Side-chain replacements in a nanobody designed against ArsN2

The target was the arsenic resistance N-acetyltransferase ArsN2 from an unclassified Caballeronia: MLICGAQSADLAQIKALLNENDLPTTDITAQHLGRFLVVRNPQDTIIACVGLERFSDGALLRSLVVAESDRHAGLGRTLLSEAEHAASIDGCTQIWLLTTTAPDFFQRRGYQPIDRSSVPDDVRKSREFSLLCPASATCLHKRLTVICLSERGSP

The starting nanobody, numbered sequentially along its chain, was: QVQLVESGGGSVQAGGSLRLSCAASGQTLSIKALGWFRQAPGKEREGVAALYLFRHKTYYADSVKGRFTVSLDNAKNTVYLQMNSLKPEDTALYYCAADVSLDRLGIDPEDWDYWGQGTQVTVSA

Every structure and binding outcome here was computed, and none was measured.

The first mutant carried Leu102→Pro in the binder's CDR3, and applied to the starting design it was predicted to be binding-neutral. Leu102 had rested against target Ile89, which the proline only grazed, and binder Leu29 lost contact with target Val39. Neither hydrophobic contact seemed essential, and the starting design remained the running best.

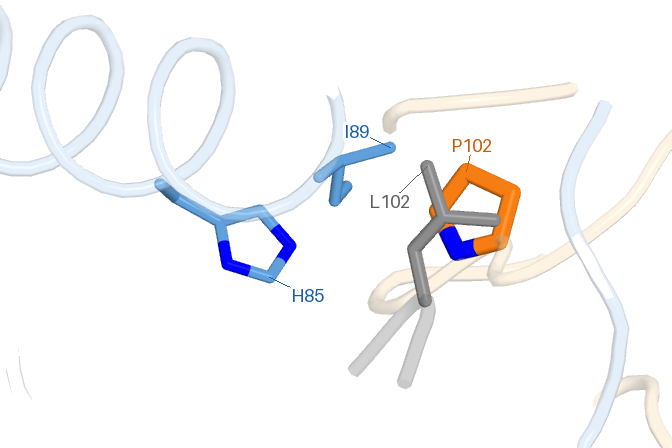
Leu102→Pro beside target His85 and Ile89, with the old side chain gray, the new one orange and target residues blue. Dashes in these pictures mark polar contacts in a single prediction; the text counts only contacts that most of the models share.

The next mutant combined Leu29→Phe in CDR1 with Ser101→Thr and Asp103→Pro in CDR3, and its predicted binding was worse than that of the running best. The larger phenylalanine kept the leucine's neighbors and also reached target Leu75 and Thr78, but the main-chain hydrogen bond to target Met1 disappeared. Thr101 lost the backbone hydrogen bond to target His85, while Pro103 settled against target Ile89. The extra packing may not have repaid the lost bonds, though no replacement could be blamed individually.

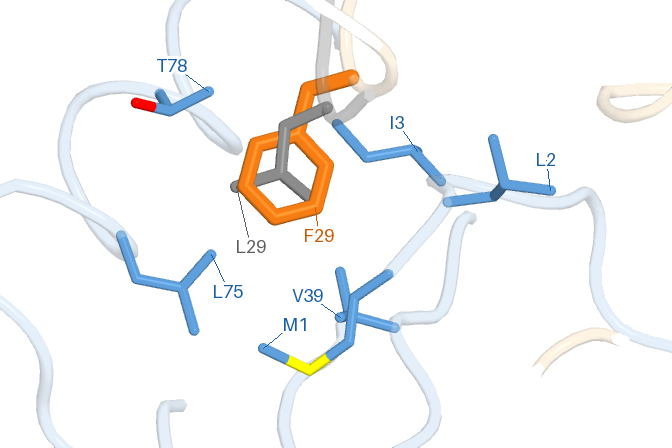
Leu29→Phe among target Met1, Leu2, Ile3, Val39, Leu75 and Thr78.

Asp103→Tyr, alone in CDR3, made no appreciable difference to predicted complex formation. The aspartate had only brushed target Ile147 and Leu149, and the tyrosine found no lasting partner for its ring. It was not kept.

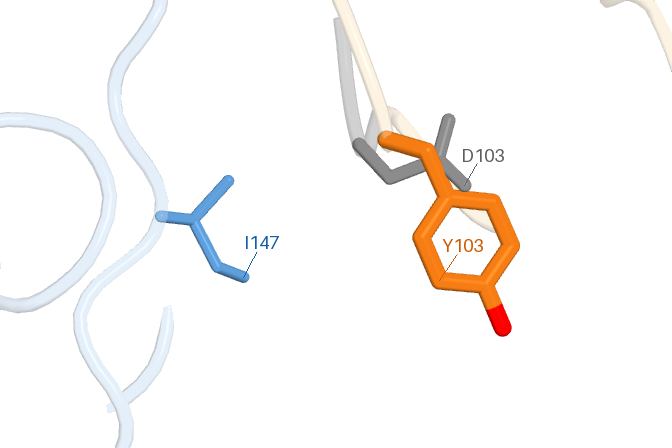
Asp103→Tyr near target Ile147.

Carrying Phe54→Gly in CDR2, the binder was predicted to bind much like the running best, which stayed unchanged. The ring had lain against target Ile3, Leu37, Glu82 and Ala86, whereas glycine scarcely reached target Cys4, Gly5 and Leu37. Binder Leu29 also lost its bond to target Met1 and its contact with Val39. The contacts did not explain why so much could be given up so cheaply.

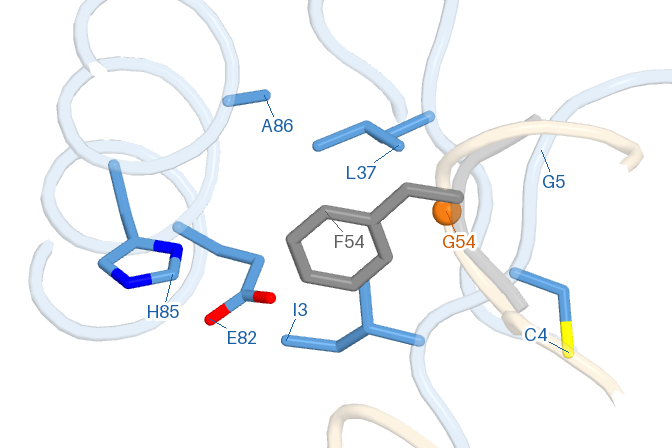
Phe54→Gly with target residues including Ile3, Leu37, Glu82 and Ala86.

Versus the running best, the Phe54→Met mutant was modelled as about an equally good binder, and was not adopted. The flexible, nonpolar methionine preserved the packing on target Ile3, Leu37 and Glu82, though not Ala86. Binder Leu53 gained contact with target Leu2, and binder His56 a hydrogen bond to the backbone of target Ala6, but the salt bridge from binder Arg55 to target Asp90 was lost. These shifts may have roughly cancelled.

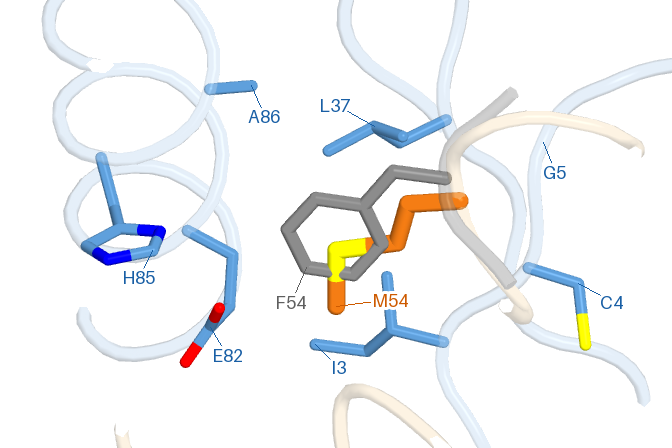
Phe54→Met with target residues including Ile3, Leu37, Glu82 and Ala86.

The binder with Leu29→Arg, Phe54→Val and Arg55→Phe fell far short of the running best in the prediction. It could not be placed reliably on the target, so only the old contacts offered clues. Arg29 introduced a charge where leucine had met the nonpolar target residues Met1, Leu2, Ile3 and Val39, and Phe55 could not form a salt bridge with target Asp90. Either might have hurt, but their effects could not be separated from each other or from that of Val54.

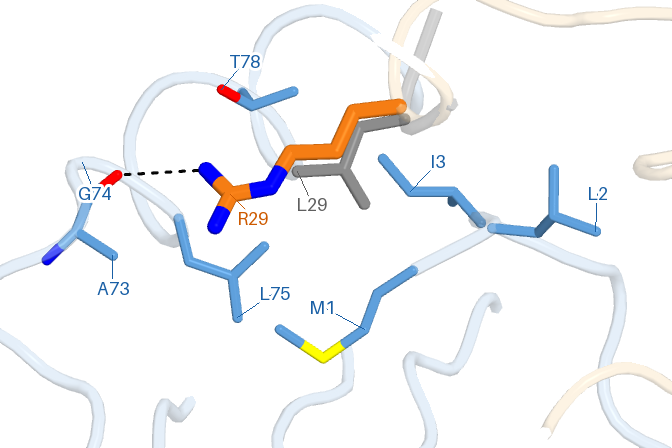
Leu29→Arg with target residues including Met1, Leu2, Ile3, Leu75 and Thr78.

Applied together to the running best, the CDR3 replacements Asp103→Ser, Leu105→Val and Asp108→Asn favored predicted binding, and all were carried forward. Ser103 lightly touched target Cys148 and Leu149. Val105 gave up the leucine's packing on target Leu149 and, like Asn108, just reached target Arg152, whereas Asp108 had had no steady partner. Elsewhere, binder Leu53 gained target Leu2 and binder Leu29 lost target Val39. Such faint contacts hardly accounted for the gain, although removing two negative charges might have changed how the loop lay beside the target's C-terminal tail.

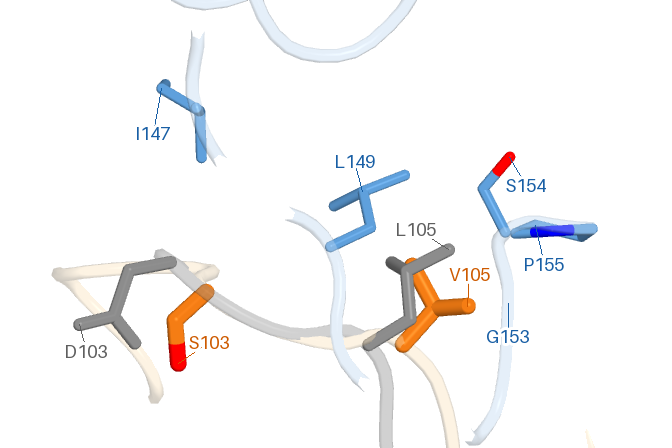
Leu105→Val and Asp103→Ser with target Ile147, Leu149, Gly153, Ser154 and Pro155.

Ala33→Gly in CDR1, Phe54→Leu and Leu102→Pro came next, and against the running best the computed binding was better. This mutant became the running best. Position 33 made no stable target contact before or after. Phe54 had by now been packing only on target Ala86, and leucine reached both Ala86 and Leu37, perhaps fitting that nonpolar patch more comfortably. Pro102 exchanged packing on target His85 and Ile89 for a glancing contact with Leu149, and binder Val105 gained target Glu151. The credit belonged to the set as a whole.

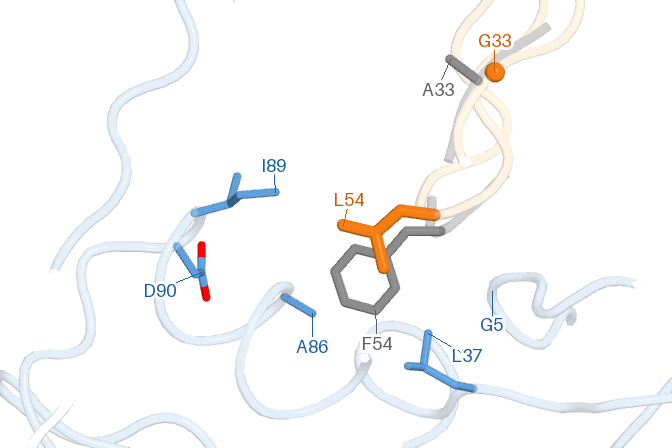
Phe54→Leu and Ala33→Gly with target Gly5, Leu37, Ala86, Ile89 and Asp90.

For Lys32→Gly in CDR1 with Pro102→Ser and Arg104→Thr in CDR3, the predicted consequence for complex formation was a large loss. Lys32 had lain against target Glu82 and His85 and formed a salt bridge with the glutamate, and glycine did none of this. Binder Leu54 also lost target Ala86. Ser102 made only marginal contacts, while Thr104 packed against target Arg152. Losing the lysine's hold on the target helix was a plausible cause, though it was never tested alone.

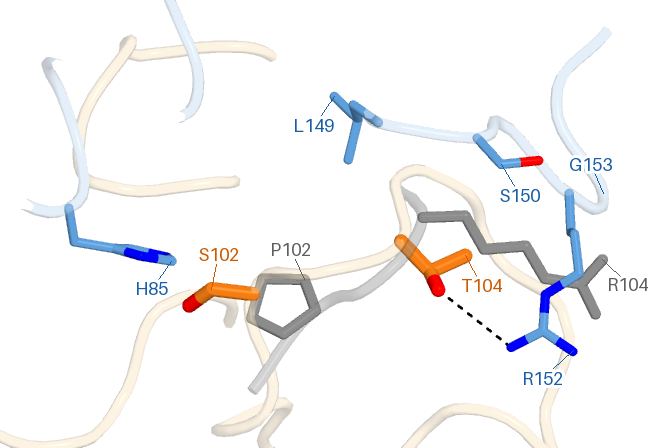
Arg104→Thr and Pro102→Ser with target His85, Leu149, Ser150, Arg152 and Gly153.

Carrying Thr28→Tyr, His56→Lys and Pro102→Val, one in each CDR, the binder was expected to bind far worse than the running best. No dependable arrangement of the complex emerged. Thr28 and His56 had hydrogen-bonded to the target backbone at Met1 and Gly5, respectively. Such bonds depend closely on side-chain length and direction, so the longer replacements may have missed them, although Val102 could also have contributed.

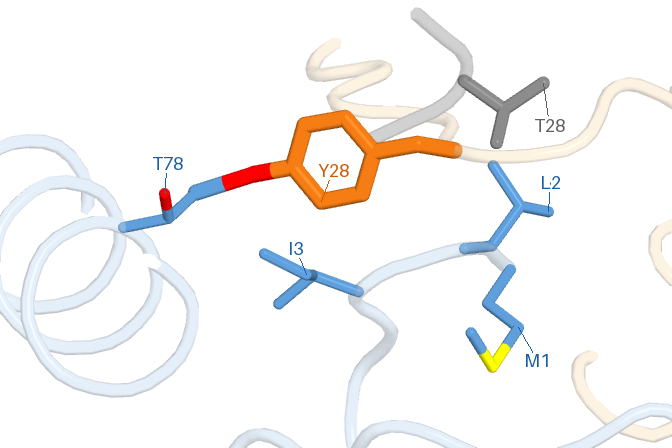
Thr28→Tyr with target Met1, Leu2, Ile3 and Thr78.

Versus the running best, the CDR3 mutant Val100→Glu was predicted to be the stronger binder, and it took over as the running best. Neither valine nor glutamate made steady contact with the target, so the effect was presumably indirect, perhaps through the loop's shape or charge. Binder Pro102 gained a backbone hydrogen bond to target His85, and binder Asn108 and Asp111 closed against target Arg152. The gain came even though binder Leu29 lost its main-chain bond to target Met1 and its packing on Leu2.

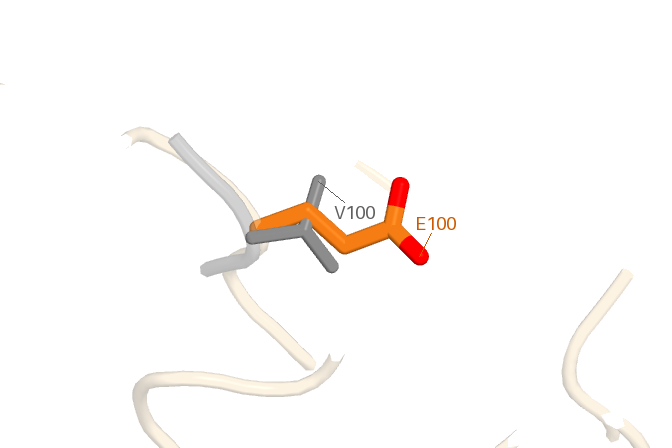
Val100→Glu, with no target residue close enough to be drawn.

The binder with Leu54→Thr in CDR2 and Asn108→Asp and Asp111→Lys in CDR3 underperformed the running best in the modelling. Asp111 had formed a salt bridge with target Arg152, which the like-charged lysine hardly touched. Asp108 still lay against that arginine but lacked the asparagine's main-chain bond to it. Thr54 kept target Leu37 and traded Ala86 for Ile3 and Cys4. Despite some new contacts elsewhere, the links from binder Arg55 to target Asp90 and from binder His56 to target Gly5 also broke, so the cost may have been spread over both loops.

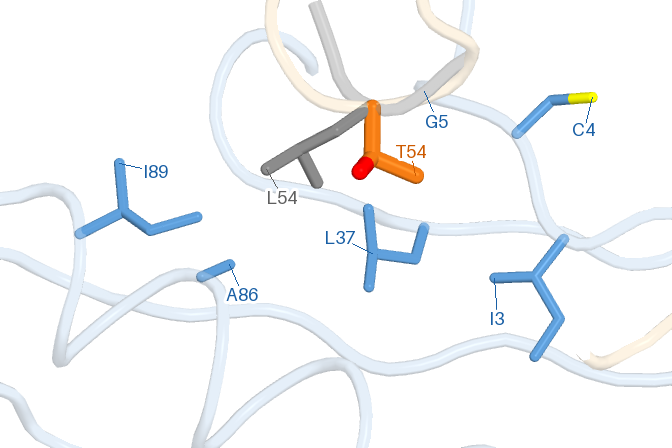
Leu54→Thr with target Ile3, Cys4, Gly5, Leu37, Ala86 and Ile89.

Applied to the running best, Ser103→Ile strongly disfavored predicted binding. The serine's backbone had been hydrogen-bonded to that of target Ser150, whereas isoleucine merely skimmed target Leu149 and Ser150. The bond from binder Pro102 to target His85 and the packing of binder Asp111 on target Arg152 went too, although binder Leu29 recovered its contacts with target Met1 and Leu2. Since tyrosine had been tolerated here in the starting design, bulk or β-branching probably became a problem once the loop lay closely along the tail.

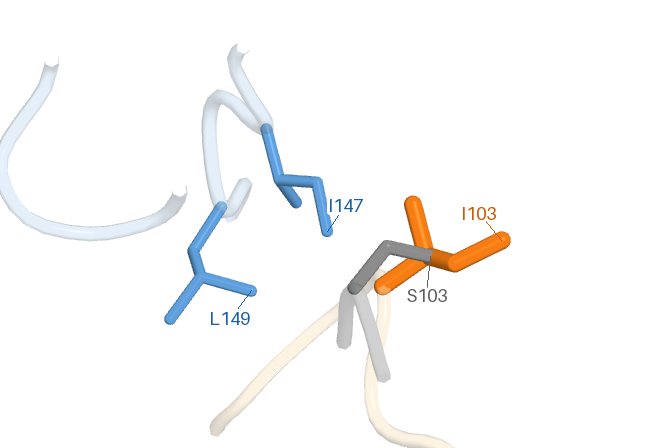
Ser103→Ile near target Ile147 and Leu149.

Ile31→Pro in CDR1 was then combined with Pro102→Thr and Ile107→Asn in CDR3, and computed binding was far worse than for the running best. The binder's position was too uncertain for new contacts to be read. Ile31 had packed against target Leu2, and the main chain of Ile107 had bonded to that of target Arg152. The replacements might therefore have disturbed the hold on both ends of the target chain.

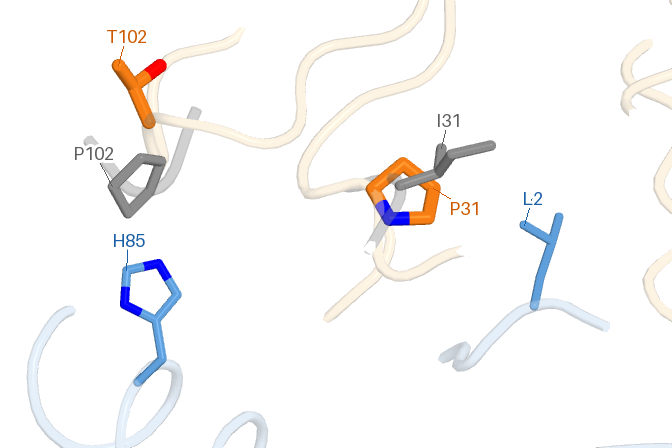
Pro102→Thr and Ile31→Pro with target Leu2 and His85.

The reversion Pro102→Leu, made alone, brought a large loss in predicted complex formation. Leucine packed against target His85 but lacked the proline's backbone hydrogen bond to it, and neighboring binder Ser103 lost its bond to target Ser150. The two residues had been interchangeable in the starting design, which suggested that position 102 mattered more once it supported these backbone bonds.

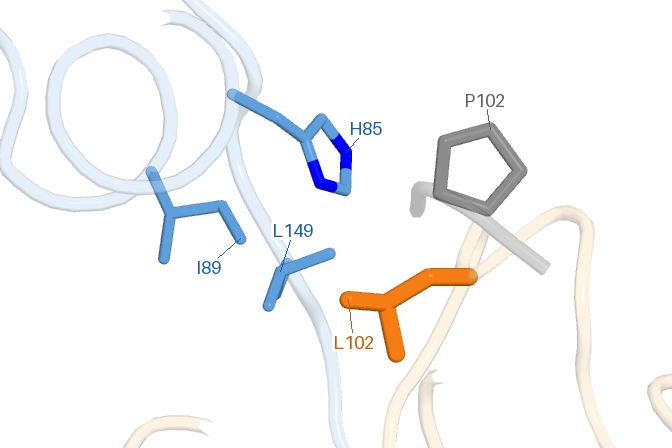
Pro102→Leu with target His85, Ile89 and Leu149.

Carrying Arg55→Asp, Pro102→Lys and Asp111→His, the binder was predicted to bind about as well as the running best, which was retained. Lys102 kept the backbone bond to target His85 and also packed against it, so that bond did not require proline. The salt bridges from binder position 55 to target Asp90 and from position 111 to target Arg152 both disappeared. Binder Lys32 gained packing on target Glu82, and binder Glu110 a backbone hydrogen bond to target Arg152. Either these gains compensated or the two bridges were worth little.

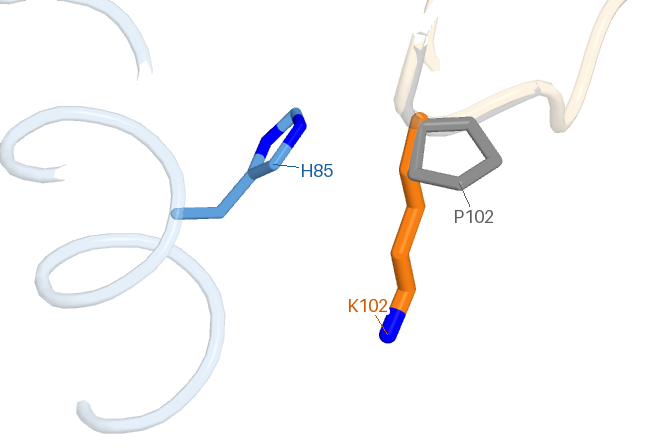
Pro102→Lys beside target His85.

The best design overall was thus the one produced by Val100→Glu, which also carried Ala33→Gly, Phe54→Leu, Leu102→Pro, Asp103→Ser, Leu105→Val and Asp108→Asn. It was predicted to bind far better than the starting design, with a confidently modelled interface.

Its sequence was: QVQLVESGGGSVQAGGSLRLSCAASGQTLSIKGLGWFRQAPGKEREGVAALYLLRHKTYYADSVKGRFTVSLDNAKNTVYLQMNSLKPEDTALYYCAADESPSRVGINPEDWDYWGQGTQVTVSA

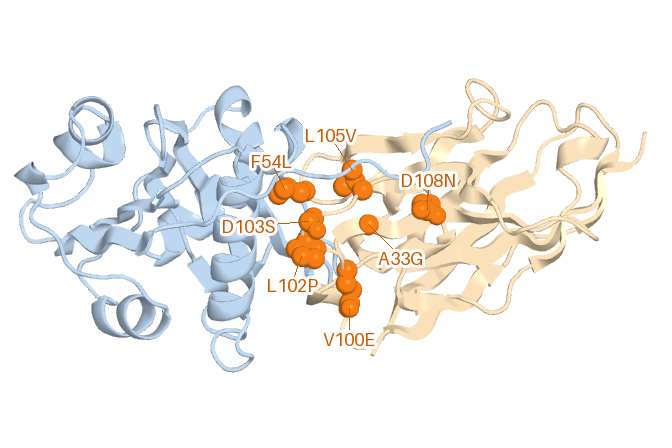
The whole final complex, with the target pale blue, the binder pale orange and the side chains that differ from the start as orange spheres.

Taken together, the predictions favored a binder that held the target's N-terminus, the helix around His85 and the C-terminal tail at once. At the N-terminus, the best design used nonpolar Leu29, Ile31 and Leu53 for packing, and Thr28 and His56 for hydrogen bonds to the target backbone. At the helix, it set the positive Lys32 against target Glu82. Binder Leu54 covered target Leu37 and Ala86, although that position had been permissive in the starting design. The salt bridges of binder Arg55 and Asp111 suited their target partners but were dispensable in one combination.

In CDR3, the predictions favored main-chain hydrogen bonds from binder Ser103, Val105, Ile107 and Asn108 to the tail at target Ser150 and Arg152. That arrangement went with glutamate at binder position 100, a small serine at 103, and a residue at 102 that preserved the backbone bond to target His85, as proline and lysine did. The clearest things to avoid in that setting were leucine at 102 and isoleucine at 103. Less certainly, because they were tried only in combinations, the predictions also argued against removing Lys32, putting an aromatic or charged residue at 29, or replacing Thr28, Ile31, His56 or Ile107.